Fitting a helical minibinder to a bacterial methyltransferase

A protein surface that mixes amides, carboxylates and hydrophobic side chains poses a chemical problem: a binder must cover the nonpolar parts while replacing the hydrogen bonds that the polar parts make with water. Here that surface belongs to a bacterial methylated-DNA--protein-cysteine methyltransferase, a DNA repair protein, and the binder has 86 residues. All structures and binding effects below are computed, so treat them as plausible estimates rather than measurements.

Target sequence: MNNKYMGYYKSPIGILEIVCDKESVLSCNFVDKEGEIGQVNLILESAITQLDEYFKGERKEFDLKVALHGTEFQKNVWNGLLNIPYGTTASYKDIAISINNEKAVRAVGNANNKNKISIIVPCHRVIGKNGALTGYAGGLDKKQWLLDHENRINLNAGDVFPVSKS

Starting binder: MVSEEEVLRHAERRIRRRGLPPTLSGLRLYYLLMQRQGRASPAFARELARLERLYRRDRRAALRALRRYLRRLERKYGVPSEEVEQ

Predicted structure:
Amino acid sequence: MNNKYMGYYKSPIGILEIVCDKESVLSCNFVDKEGEIGQVNLILESAITQLDEYFKGERKEFDLKVALHGTEFQKNVWNGLLNIPYGTTASYKDIAISINNEKAVRAVGNANNKNKISIIVPCHRVIGKNGALTGYAGGLDKKQWLLDHENRINLNAGDVFPVSKS
Amino acid sequence: MVSEEEVLRHAERRIRRRGLPPTLSGLRLYYLLMQRQGRASPAFARELARLERLYRRDRRAALRALRRYLRRLERKYGVPSEEVEQ
Repeated sequence: MNNKYMGYYKSPIGILEIVCDKESVLSCNFVDKEGEIGQVNLILESAITQLDEYFKGERKEFDLKVALHGTEFQKNVWNGLLNIPYGTTASYKDIAISINNEKAVRAVGNANNKNKISIIVPCHRVIGKNGALTGYAGGLDKKQWLLDHENRINLNAGDVFPVSKS
Repeated sequence: MVSEEEVLRHAERRIRRRGLPPTLSGLRLYYLLMQRQGRASPAFARELARLERLYRRDRRAALRALRRYLRRLERKYGVPSEEVEQ
């Protein structure tokens, strides 16, 4: 009895490998090449459909269960990422404060970089002070593209931030 | 502006679809990020402030009040959108 389902999605910025169990997305990572297509289930099909909608600018929020596997600290960080709305960013310090561990900024960055469910758990939305970069699984060009994508779609949908706020 | 309905939809996505319940600190982060975008809800801000004050005195009471608040929003905004169109 297989408990895992695997598929691929060709995005504008690279190939995503998606792995699911019968209820949840387990991973979503950029890979260099498509592998052999595994067994498919409704969760995997939904994940691929929702990613396609996201990259087409038609979806801002994912309706998918995720399974977070890691240390309690890592899970707290990844849970915190889920509070960052589409088209916004948070600092590593914002996340550290939100998990009640404000001194752990570097450790938050490390956990963010170990996120196994790219895009769906939005680690790309966490940035350093002064735009400082810590890694992103797949490279900083992909992180920048995702941020630009979300901002561009918000502007085209008429969500304009007040200029007077700056 | 972020409405209380949008707050409810955020919490529902965390509870029902992601299996990860919202926490008071998570909702505070959500509020602060929306406030930075000029999209804050005054009603949500007032409720969050009340919950945070209660939390400093009695954590269990604050968590119960948070659940009551979310259930109140669910009753107010839980009607499917297709029914509104009809």

Each design is compared with the parent sequence, meaning the best one so far. Substitutions always refer to the binder.

The first design combines H10W in helix 1 with G26N in helix 2 and is inferior by the score. Both add bulk, an indole in one case and an amide in the other. Neither this design nor the starting binder can be placed reliably on the target, so contacts cannot explain the decline. The substitutions are dropped.

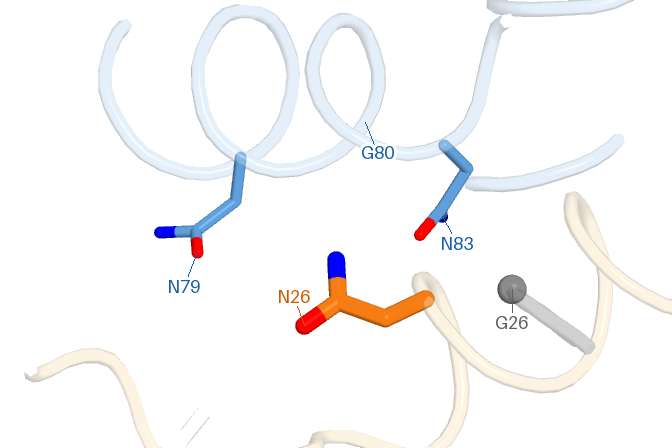
G26N is shown with target Asn79, Gly80 and Asn83, with the old residue in gray, the new one in orange and target residues in blue. Here and below, any dashes link polar atoms that lie close in one sampled model; the text follows the consensus of the predictions, so the two can differ.

L20Q with G26Q, both in helix 2, is predicted to make no real difference. The glutamines offer new hydrogen-bonding groups, but the binding geometry remains uncertain, and the parent sequence stays.

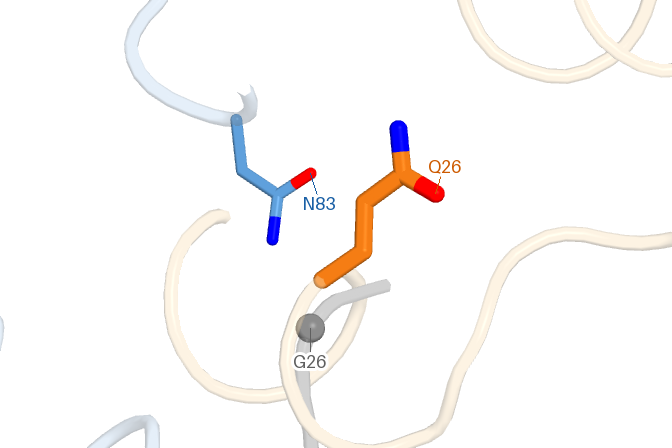
G26Q is shown with target Asn83.

Pairing R13G in helix 1 with L33S in helix 2 is predicted to be harmful. Glycine and serine generally support a helix less well than arginine and leucine, which may contribute, although there are still no dependable contacts to consult. Neither is kept.

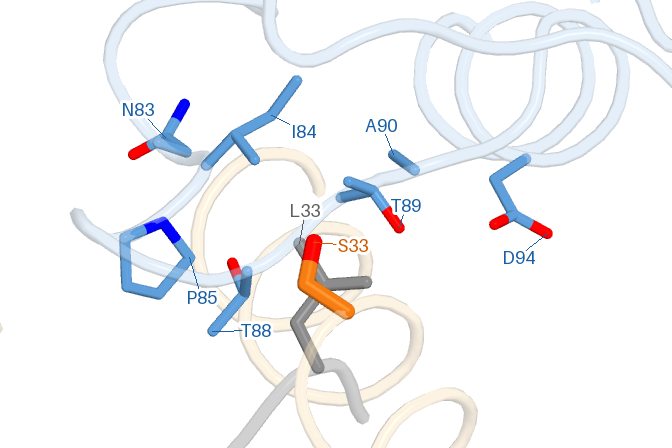
L33S is shown with target residues including Ile84, Pro85, Thr89 and Ala90.

The design carrying L20F and P22H in helix 2 is far superior by the score and becomes the parent sequence. The binder now has a defined position. Its His22 rests against target Asn79, and a backbone hydrogen bond links it to target Asn83, while binder Phe20 has no consistent partner. Unlike proline, histidine has a backbone NH and a polar ring, features well suited to a patch of amides. This points toward His22 as the cause, but the paired change does not prove it.

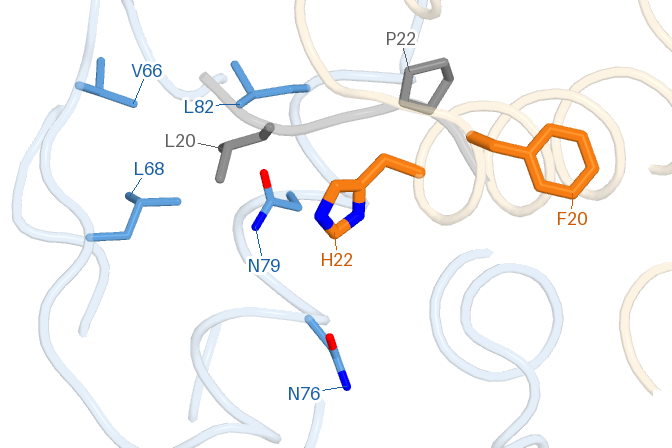
P22H and L20F are shown with target Val66, Leu68, Asn76, Asn79 and Leu82.

H10N together with L29M is inferior by the score and is set aside. Binder His10 lies against target Asn83 and hydrogen-bonds to it, whereas the smaller Asn10 only grazes target Glu61. In helix 2, Leu29 sits among target Asn83, Ile84, Asp94, Ile95 and Ser98, and methionine trades the Ile84 contact for Ala90. Either the lost hydrogen bond or a poorer fit of the flexible, unbranched methionine could be responsible.

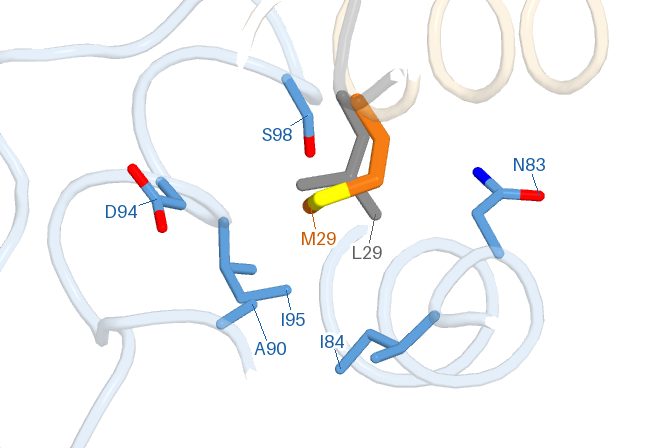
L29M is shown with target Asn83, Ile84, Ala90, Asp94, Ile95 and Ser98.

In helix 1, R13E and R18Q are predicted to be harmless, with no gain to carry forward. Reversing the charge at position 13 removes a salt bridge to target Glu61. Binder Gln18 keeps a hydrogen bond to target Asn79 but loses arginine's packing there. Meanwhile, binder His22 gains a hydrogen bond to Asn79, and binder Ser25 meets target Ile99. These gains may offset the losses, or the salt bridge may be worth little, as is common for ion pairs exposed to water.

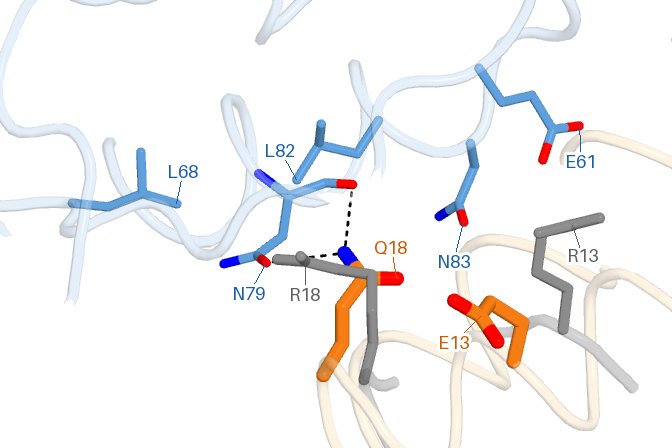
R18Q and R13E are shown with target Glu61, Leu68, Asn79, Leu82 and Asn83.

R14T, alone in helix 1, is predicted to be very helpful and enters the parent sequence. Arg14 hydrogen-bonds to the backbone of target Leu82, whereas Thr14 merely brushes target Asn83. Binder Arg18 also stops packing against target Asn79. These losses do not explain so large a gain. Perhaps the long, charged side chain crowds the interface or is costly to strip of water. A residue can make a hydrogen bond and still be a poor choice for its position.

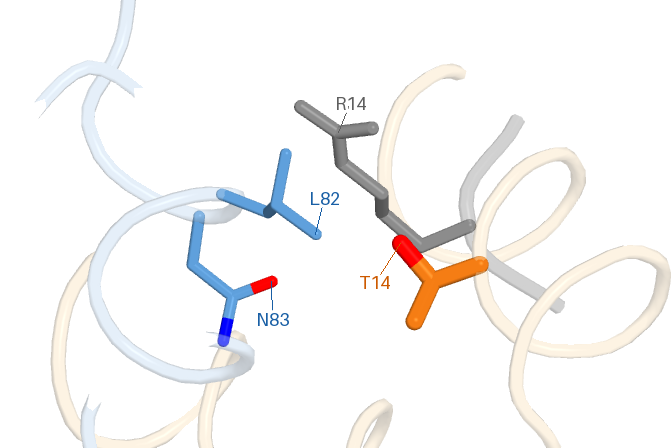
R14T is shown with target Leu82 and Asn83.

With F20L and P21K in helix 2, the design is superior by the score, and both substitutions are kept. Position 20 returns to leucine and still has no stable contact, so phenylalanine appears dispensable here. Binder Pro21 also lacks a partner, but Lys21 reaches target Asn76 with a hydrogen bond. A flexible amine donating to an amide is a plausible source of the gain, though removing proline or restoring leucine could also affect the helix.

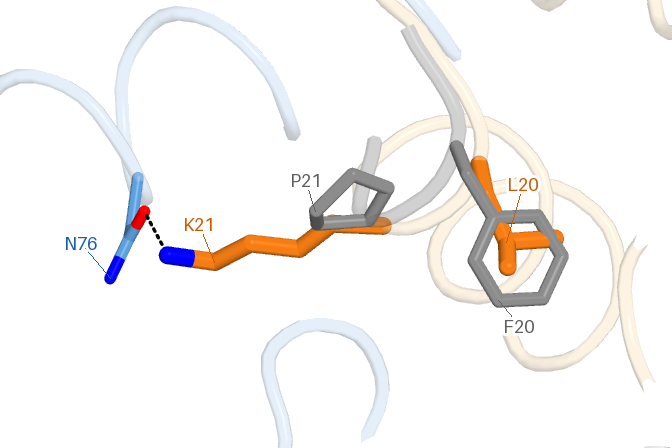
P21K and F20L are shown with target Asn76.

Farther along helix 2, L32F with L33V is predicted to be very harmful. Binder Leu32 lies against target Asp94 and Ile97, and phenylalanine retains only Ile97. Binder Leu33 covers target Pro85, while the shorter valine only skims target Thr89. A new hydrogen bond from binder Tyr30 to the backbone of target Asn83 does not make up the difference. Shape seems to matter as well as hydrophobicity, and valine also favors helices less. Both leucines stay.

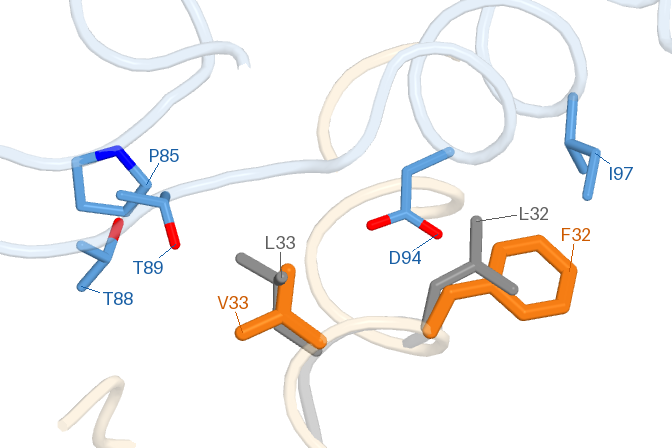
L33V and L32F are shown with target Pro85, Thr88, Thr89, Asp94 and Ile97.

Combining R18Q with L29Q gives a design that is far inferior by the score and is discarded. It no longer has a reliable placement on the target. In the parent sequence, Arg18 now hydrogen-bonds to target Asn79 and Asn83 and leans on Leu82, while binder Leu29 contacts target Asn83, Ile84, Asp94 and Ile95. Putting a polar amide against those isoleucines is the likelier problem, since R18Q is tolerated in an earlier design. However, Arg18 has different contacts in this parent sequence and may share the blame.

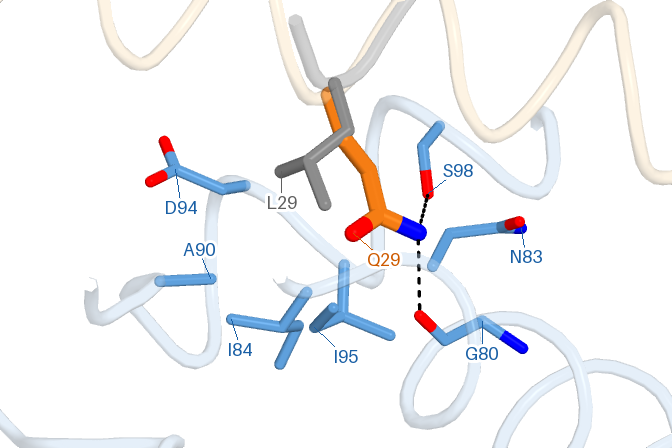
L29Q is shown with target residues including Asn83, Ile84, Asp94 and Ile95.

S25E and R28H, both in helix 2, are predicted to be harmful as a pair and are not kept. Binder Ser25 and Arg28 each hydrogen-bond to the backbone of target Ser98, and Arg28 also lies along target Ser98 and Asn100. The replacements still touch the target, Glu25 at Ser98 and Ile99 and His28 at Ile97 and Ser98, but those hydrogen bonds disappear. So does the backbone bond between binder His22 and target Asn83. Extra packing by binder Leu29 and Leu33 apparently cannot replace these polar links.

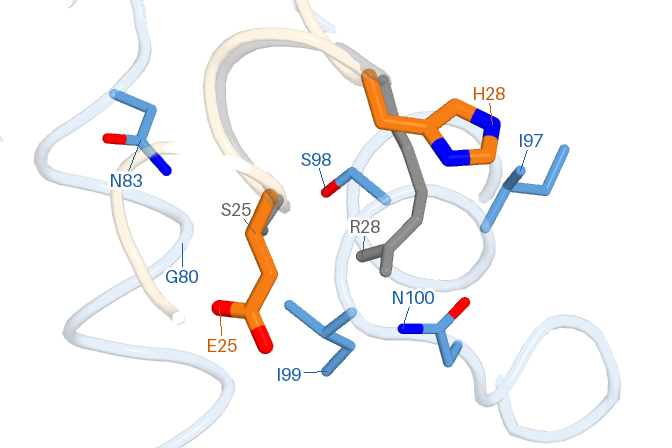
R28H and S25E are shown with target residues including Ile97, Ser98, Ile99 and Asn100.

By the score, H22P with S25R is inferior to the parent sequence, which stands. Proline gives up histidine's contacts with target Asn79 and its backbone bond to Asn83, which it now scarcely reaches. Binder Arg25 hydrogen-bonds to target Asn76 and rests on Ser98 and Ile99, but neither it nor binder Arg28 bonds to the Ser98 backbone. Both larger replacements for Ser25 thus accompany a decline, suggesting that a small residue fits best, although neither is tested alone.

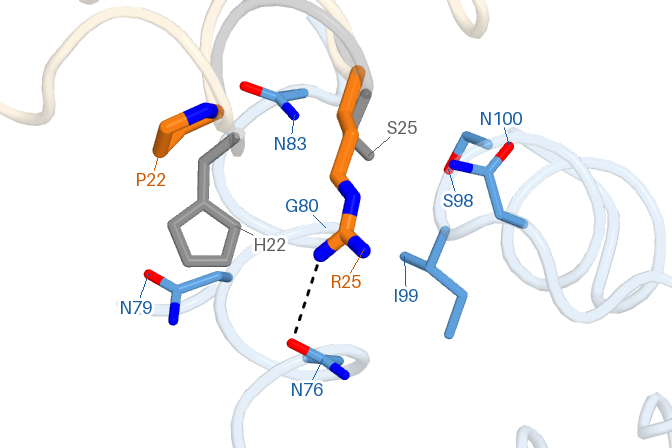
S25R and H22P are shown with target residues including Asn76, Asn79, Asn83 and Ser98.

V2L in the N-terminal loop and R17N in helix 1 leave the score about level, so neither is adopted. Binder Leu2 makes fuller contact with target Pro85 than valine does, while Asn17 loses arginine's packing and salt bridge with target Asp63. The effects may cancel, or both may be small.

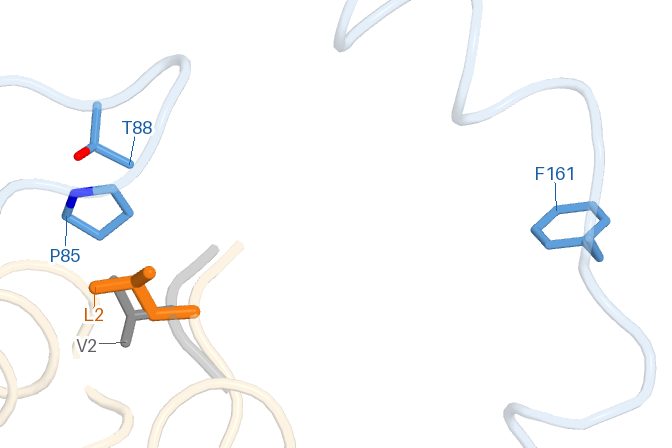
V2L is shown with target Pro85, Thr88 and Phe161.

R17H with Y30F is predicted to be harmless, and the parent sequence is unchanged. Position 17 again loses its link to target Asp63, which strengthens the inference that this salt bridge is optional. In helix 2, Phe30 sits against target Pro85 just as tyrosine does, and binder Leu33 picks up a contact with target Ala90.

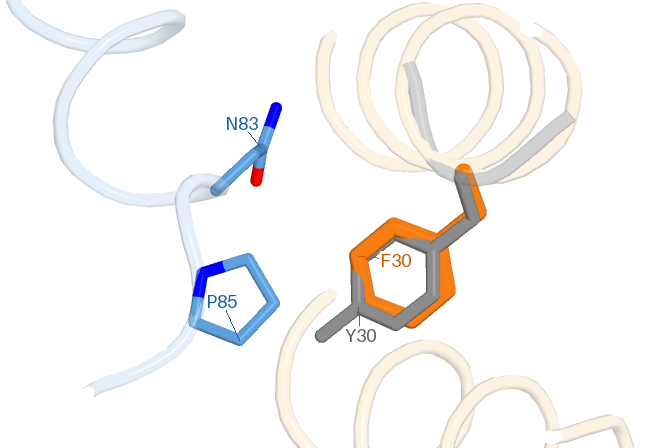
Y30F is shown with target Asn83 and Pro85.

On its own, Y30F is about equal by the score and is not carried forward. Either ring lies against target Pro85, so the tyrosine hydroxyl appears to add little. This also suggests that Y30F hides no sizable cost of R17H in the preceding design.

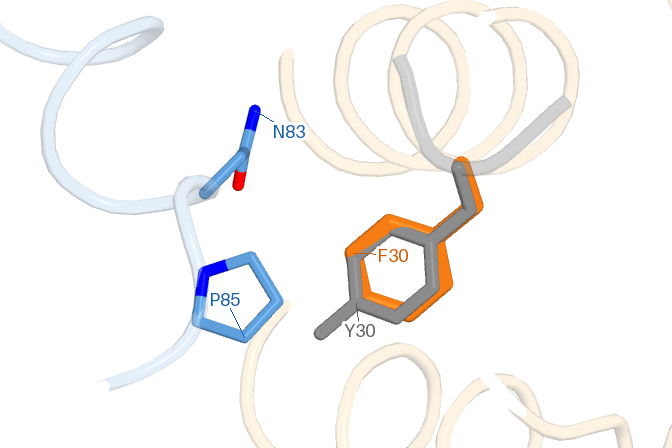
The single substitution Y30F is shown with target Asn83 and Pro85.

The best design overall is the parent sequence established by F20L and P21K. It differs from the start by R14T, P21K and P22H, is far superior to it by the score, and has a confidently predicted interface.

Final binder: MVSEEEVLRHAERTIRRRGLKHTLSGLRLYYLLMQRQGRASPAFARELARLERLYRRDRRAALRALRRYLRRLERKYGVPSEEVEQ

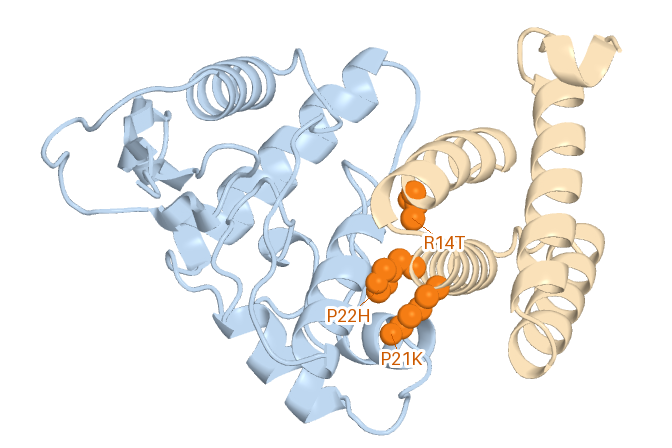
The final complex is shown with the target in pale blue, the binder in pale orange and the R14T, P21K and P22H side chains as orange spheres.

Against this target, the predictions favor a leucine-rich face on binder helix 2: Leu29 against target Ile84 and Ile95, Leu32 against target Asp94 and Ile97, and Leu33 against target Pro85. Either tyrosine or phenylalanine serves at position 30. Around this face they favor hydrogen-bonding side chains, with binder His10, Arg18 and His22 serving the target's Asn79 and Asn83 patch, Lys21 reaching target Asn76, and a small Ser25 and long Arg28 holding the target's Ser98 backbone. Threonine is strongly preferred to arginine at position 14, the only gain traced to a single substitution.

The salt bridges from binder Arg13 and Arg17 appear replaceable, while that from Arg36 to target Asp94 is untested. With the caution that the evidence comes from paired substitutions, the predictions argue against making the interface leucines polar or changing their shape, replacing His10, putting proline at position 22, or trading the hydrogen bonds at positions 25 and 28 for extra packing.